# Edits to a nanobody against a RelE/StbE family toxin

The target was a bacterial type II toxin-antitoxin system mRNA interferase toxin of the RelE/StbE family.

Target sequence: MTRVDLSPIKKELYKLPSFIILKLYRWIDGVEKDGIEEMRKIPGFHDEPLKGKRSGTRSIRLNRSYRAIYSEHSENDLEIICIEEVNKHEY

Starting nanobody sequence: EVQLVESGGGLVQAGGSLGLSCSASGLTSNFYALGWYRQAPGKQREFVARIVVRDLIKYADTVKGRFTISRDNAKNTVYLQMNSLKPEDTAVYYCSSVNDNDNQYWGQGTLVTVSS

All structures and effects on binding are computed estimates, presumably reasonable but not measured.

(1) The first mutant carried S29E, F31Y and N99G. Binder Ser29 had hydrogen-bonded to target Arg26, Phe31 had contacted target Tyr25, Arg26 and Asp29, and Asn99 had grazed target Phe19 and Leu22. Predicted affinity was essentially unchanged, so the starting design remained the running best. Tyr31 gained a hydrogen bond to target Asp29 while position 29 lost its own, changes that may have cancelled out.

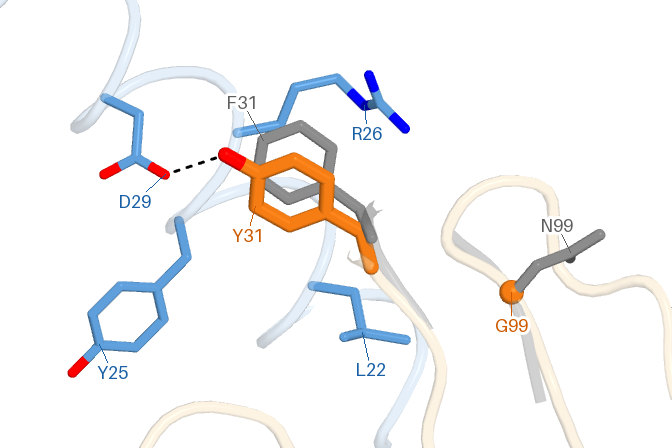
F31Y and N99G near target Leu22, Tyr25, Arg26 and Asp29, with old side chains gray, new ones orange and target residues blue. These views use one predicted model apiece and draw its polar contacts as dashes; the discussion ignores those that don't recur across predictions.

(2) F31Q and I57T replaced the same binder phenylalanine and an isoleucine that brushed target Tyr14. The modelled interaction got stronger, and both edits were kept. Gln31 contacted only target Arg26 and Thr57 stayed peripheral, so the contacts did not explain the gain.

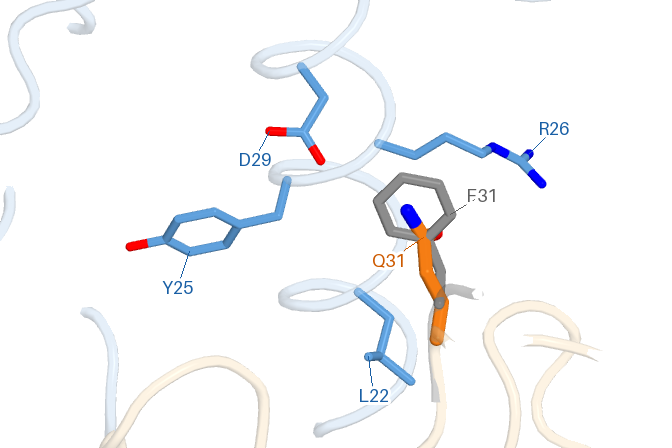
F31Q beside target Leu22, Tyr25, Arg26 and Asp29.

(3) Q31Y and D100E came next. Binder Gln31 had rested against target Arg26, while Asp100 had formed a salt bridge with that arginine and touched target Leu22. Predicted affinity was higher, making this mutant the running best. Tyr31 contacted target Leu22 and Arg26 and hydrogen-bonded to Asp29; the longer Glu100 retained the aspartate's contacts and reached target Lys23. Either edit could have helped.

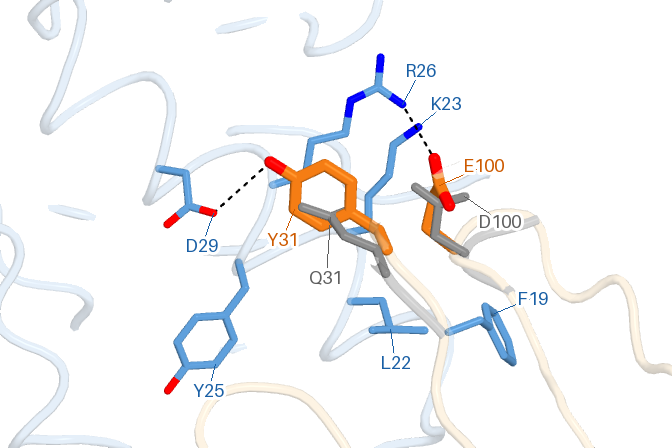
D100E and Q31Y among target Leu22, Lys23, Arg26 and Asp29.

(4) This mutant combined R50Y, E100P and N101L. Binder Arg50 had hydrogen-bonded to target Ser18 and the backbone of Tyr14 and Leu16, Glu100 had paired with target Arg26, and Asn101 had skimmed target Phe19 and Lys23. By the model, it was far less likely to bind and was dropped. No reliable complex emerged, plausibly because two polar anchors disappeared together.

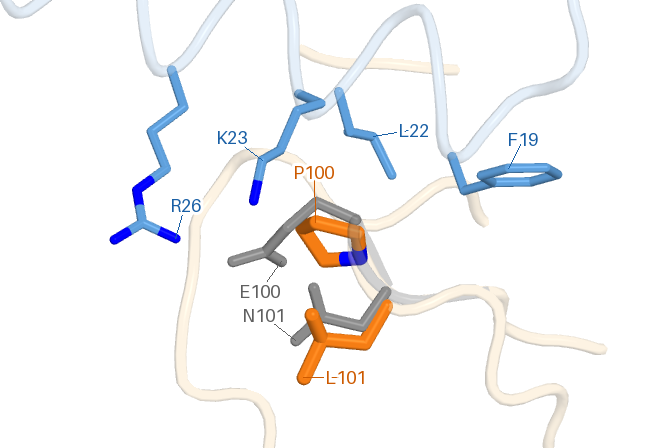
E100P and N101L overlaid on the earlier pose, with target Phe19, Leu22, Lys23 and Arg26.

(5) The edits were R54Y, K58A and D102F. Binder Arg54 had lain against target Tyr25 and formed a salt bridge with Asp29, Lys58 had grazed target Tyr14, and Asp102 had contacted target Phe19. Predicted affinity was much lower, and the running best stood. Tyr54 and Phe102 still met target Tyr25 and Phe19, respectively, suggesting that aromatic contact could not replace the lost charge pair.

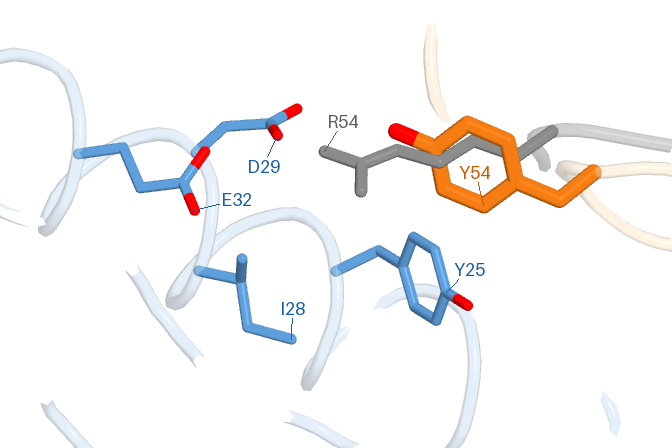
R54Y near target Tyr25, Ile28, Asp29 and Glu32.

(6) V52T, D55G and E100D were made together. Binder Val52 had touched target Ile21 and Leu22, Asp55 had lacked a steady partner, and Glu100 had engaged target Leu22, Lys23 and Arg26. The modelled interaction became much stronger, and all three were carried forward. Thr52 contacted and hydrogen-bonded to target Tyr25, while Asp100 lost target Lys23 but kept its salt bridge. Binder Tyr31 shifted its packing from target Leu22 to Tyr25 and Asp29, and binder Lys58 settled against target Tyr14. The new hydroxyl or glycine's flexibility may have improved the fit, although neither was tested alone.

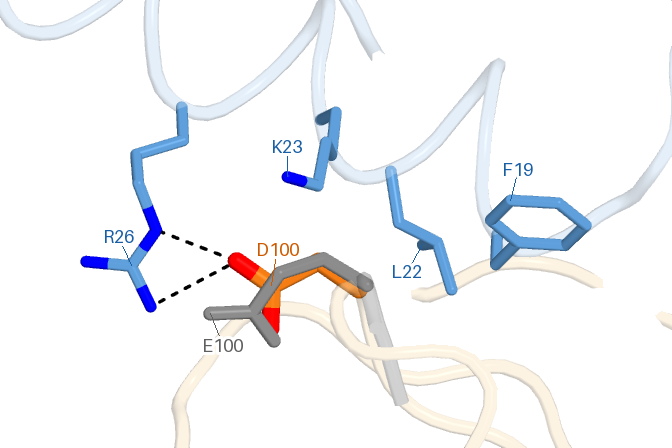
E100D beside target Phe19, Leu22, Lys23 and Arg26.

(7) R50Y and D100T replaced the binder arginine bonded to target Ser18 and the Tyr14 backbone, and the aspartate paired with target Arg26. Predicted affinity fell sharply, and neither edit was kept. The binder could not be placed with confidence. As in mutant 4, losing both charged groups was a likely cause.

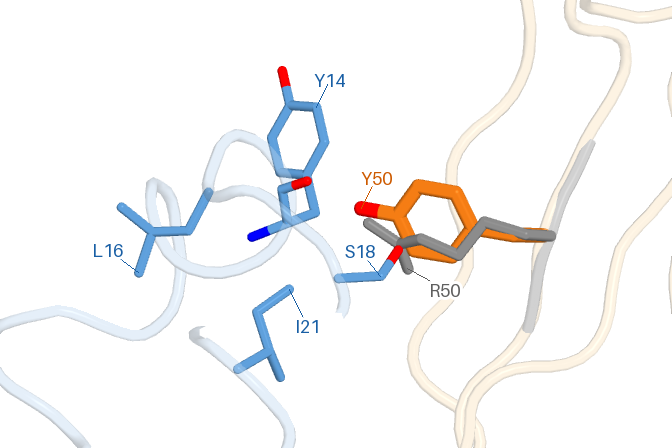
R50Y overlaid on the earlier pose, with target Tyr14, Leu16, Ser18 and Ile21.

(8) This mutant carried Y31W, N99E and D100V. Binder Tyr31 had hydrogen-bonded to target Asp29, Asn99 had brushed target Phe19 and Leu22, and Asp100 had paired with target Arg26. The model made binding far less likely, leaving the running best unchanged. The pose was uncertain; presumably tryptophan could not mimic the tyrosine hydroxyl, or an acid at 99 could not substitute for one at 100.

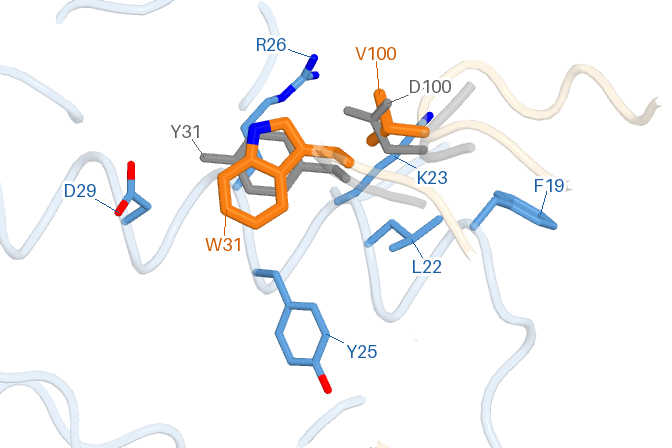
Y31W and D100V among target Leu22, Tyr25, Arg26 and Asp29.

(9) T57Q and D100Y altered the binder's slight contact with target Tyr14 and its salt-bridge partner for target Arg26. Predicted affinity was far lower, and the mutant was set aside. No dependable pose was found. Because position 57 was peripheral, the missing acid seemed the likelier cause.

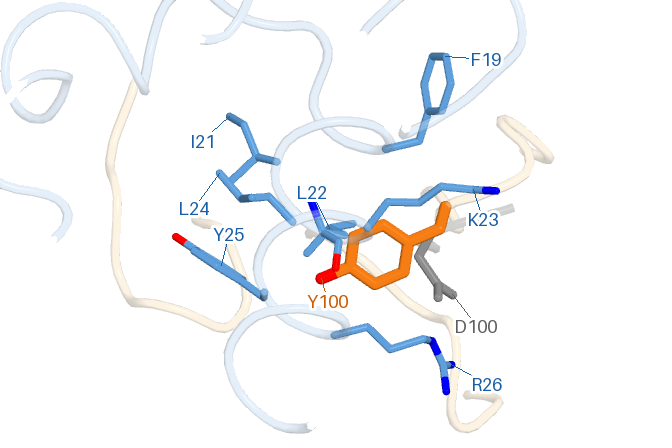
D100Y overlaid on the earlier pose, with target Phe19, Leu22, Lys23 and Arg26.

(10) R54A and D102L replaced binder Arg54, which had engaged target Tyr25 and Asp29, and Asp102, which had touched target Phe19. The modelled interaction weakened greatly, and both were discarded. New contacts could not be assigned. The result echoed mutant 5 and pointed to the Arg54 salt bridge, though position 102 changed both times.

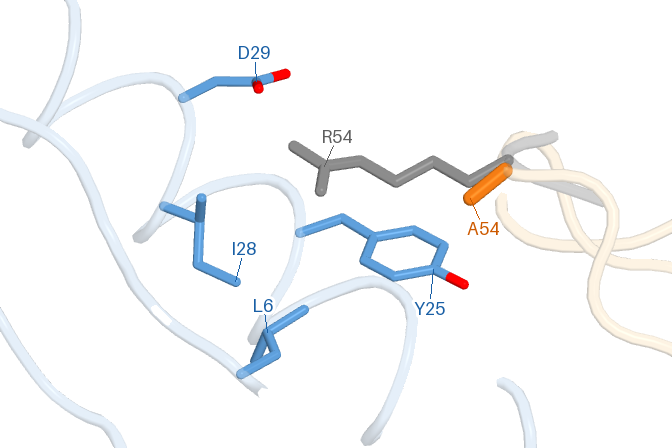
R54A overlaid on the earlier pose, with target Leu6, Tyr25, Ile28 and Asp29.

(11) Y31F and T57I restored two starting residues. Binder Tyr31 had hydrogen-bonded to target Asp29, and Thr57 had grazed target Tyr14. Binding became much less likely by the model, so the running best was retained. The complex was not reliably placed. Phenylalanine's missing hydroxyl may have mattered, but so may Ile57, whose removal accompanied the gain in mutant 2.

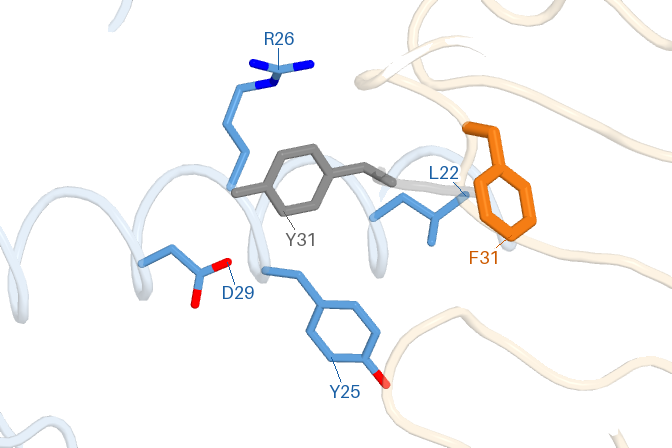
Y31F overlaid on the earlier pose, with target Leu22, Tyr25, Arg26 and Asp29.

(12) The edits were S29T, Y32H and L56P. Binder Ser29 and Tyr32 had lightly touched target Arg26 and Leu22, respectively, and Leu56 had nestled against target Leu13, Tyr14 and Ile21. Predicted affinity was lower, and none was adopted. Pro56 kept the leucine's partners, but binder Thr52 and Val53 lost contact with target Tyr25. Proline may have reshaped the CDR2 loop at a cost that new contacts elsewhere did not repay.

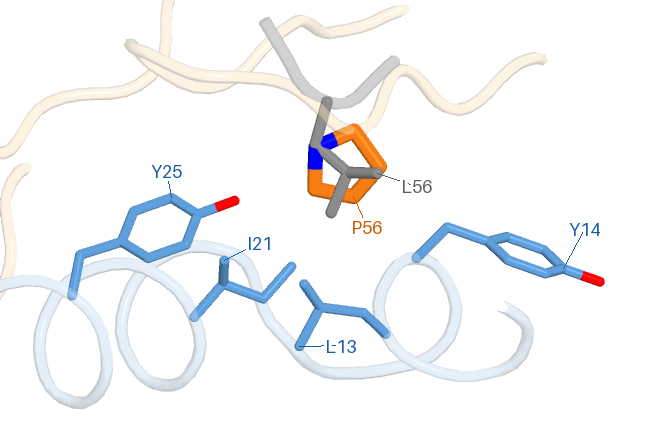
L56P beside target Leu13, Tyr14, Ile21 and Tyr25.

(13) T52W and N99W replaced the binder threonine bonded to target Tyr25 and the asparagine bordering target Phe19 and Leu22. A far weaker modelled interaction left the running best in place. No trustworthy pose resulted, perhaps because the bulky rings crowded the target's helical surface.

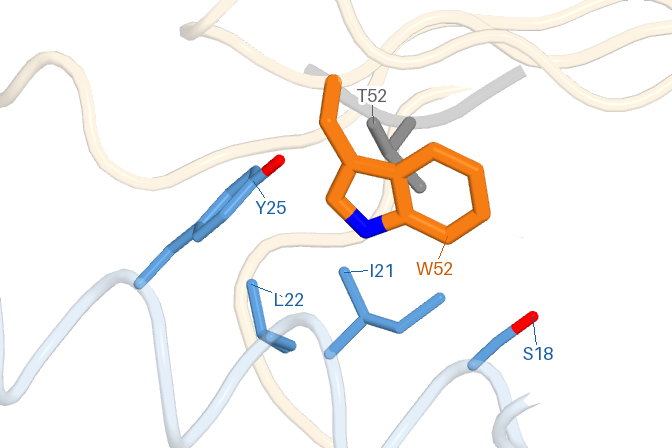
T52W near target Ser18, Ile21, Leu22 and Tyr25.

(14) This mutant combined V53M, D100E and D102N. Binder Val53 had contacted target Tyr25, Asp100 had engaged target Leu22 and Arg26, and Asp102 had touched target Phe19. Predicted affinity rose, and it became the running best. Those contacts persisted and Glu100 again reached target Lys23, although binder Thr52 lost its hydrogen bond. The longer acid may have contributed, but mutant 6 had improved with the reverse edit, so the credit was uncertain.

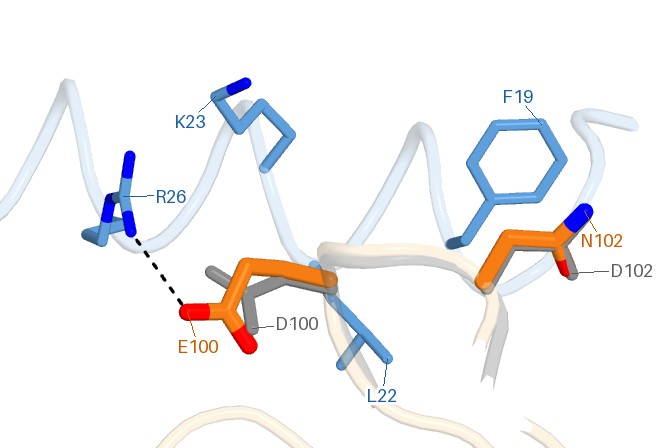
D100E and D102N beside target Phe19, Leu22, Lys23 and Arg26.

(15) Y31D, Y32R and R54P were made together. Binder Tyr31 and Arg54 had both engaged target Tyr25 and Asp29, while Tyr32 had skimmed target Leu22. By the model, the mutant was far less likely to bind and was rejected. Its pose was unresolved, probably because target Asp29 lost both polar partners and would have faced a like charge.

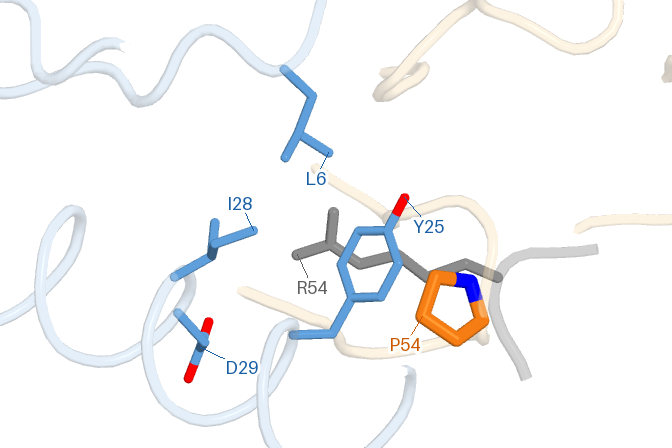
R54P overlaid on the earlier pose, with target Leu6, Tyr25, Ile28 and Asp29.

(16) Y31F and V98F replaced the binder tyrosine bonded to target Asp29 and a valine that grazed target Ser18, Phe19 and Leu22. Predicted affinity dropped steeply, and neither was kept. Phe31 preserved the packing without the hydrogen bond, and Phe98 met target Ser18. Binder Arg54 lost its salt bridge, while binder Arg50 lost its bond to target Tyr14 and Lys58 its packing there. The missing hydroxyl or added bulk may have displaced the binder.

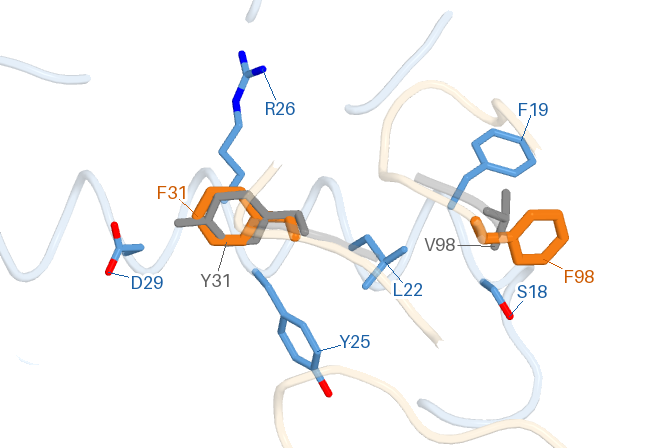
Y31F and V98F among target Ser18, Phe19, Leu22, Tyr25, Arg26 and Asp29.

Mutant 14 was the best overall, with much higher predicted affinity than the start. It carried F31Y, V52T, V53M, D55G, I57T, D100E and D102N.

Final sequence: EVQLVESGGGLVQAGGSLGLSCSASGLTSNYYALGWYRQAPGKQREFVARITMRGLTKYADTVKGRFTISRDNAKNTVYLQMNSLKPEDTAVYYCSSVNENNNQYWGQGTLVTVSS

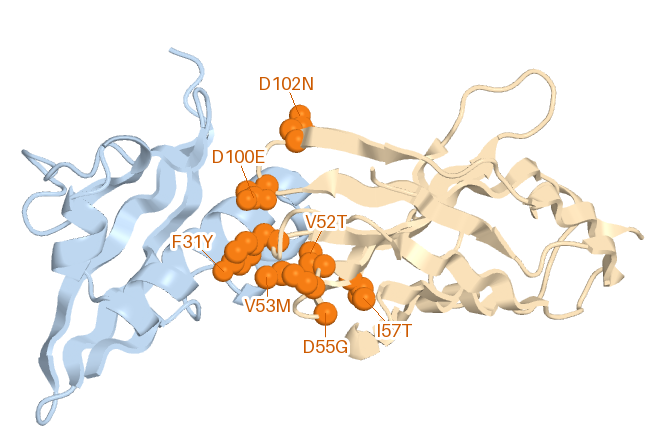
The final complex, with the target pale blue, the binder pale orange and side chains that differ from the start as orange spheres.

The predictions favored a binder that covered the target's helical surface around Leu22 and Tyr25 and paired with the surrounding polar groups. That meant binder Tyr31 and Arg54 for target Asp29, an acid at binder position 100 for target Arg26, and binder Arg50 for target Ser18 and the Tyr14 backbone. Either acid served, with glutamate also reaching target Lys23.

The favored packing came from a small Thr52 and a nonpolar Met53 against target Tyr25, Leu56 against target Leu13, Tyr14 and Ile21, Lys58 against target Tyr14, and Asn102 against target Phe19. Although no edit was tested alone, the predictions argued against removing the charges at binder positions 50, 54 and 100, giving up the Tyr31 hydroxyl, placing large aromatics at 52, 98 or 99, and introducing proline into the contacting loops.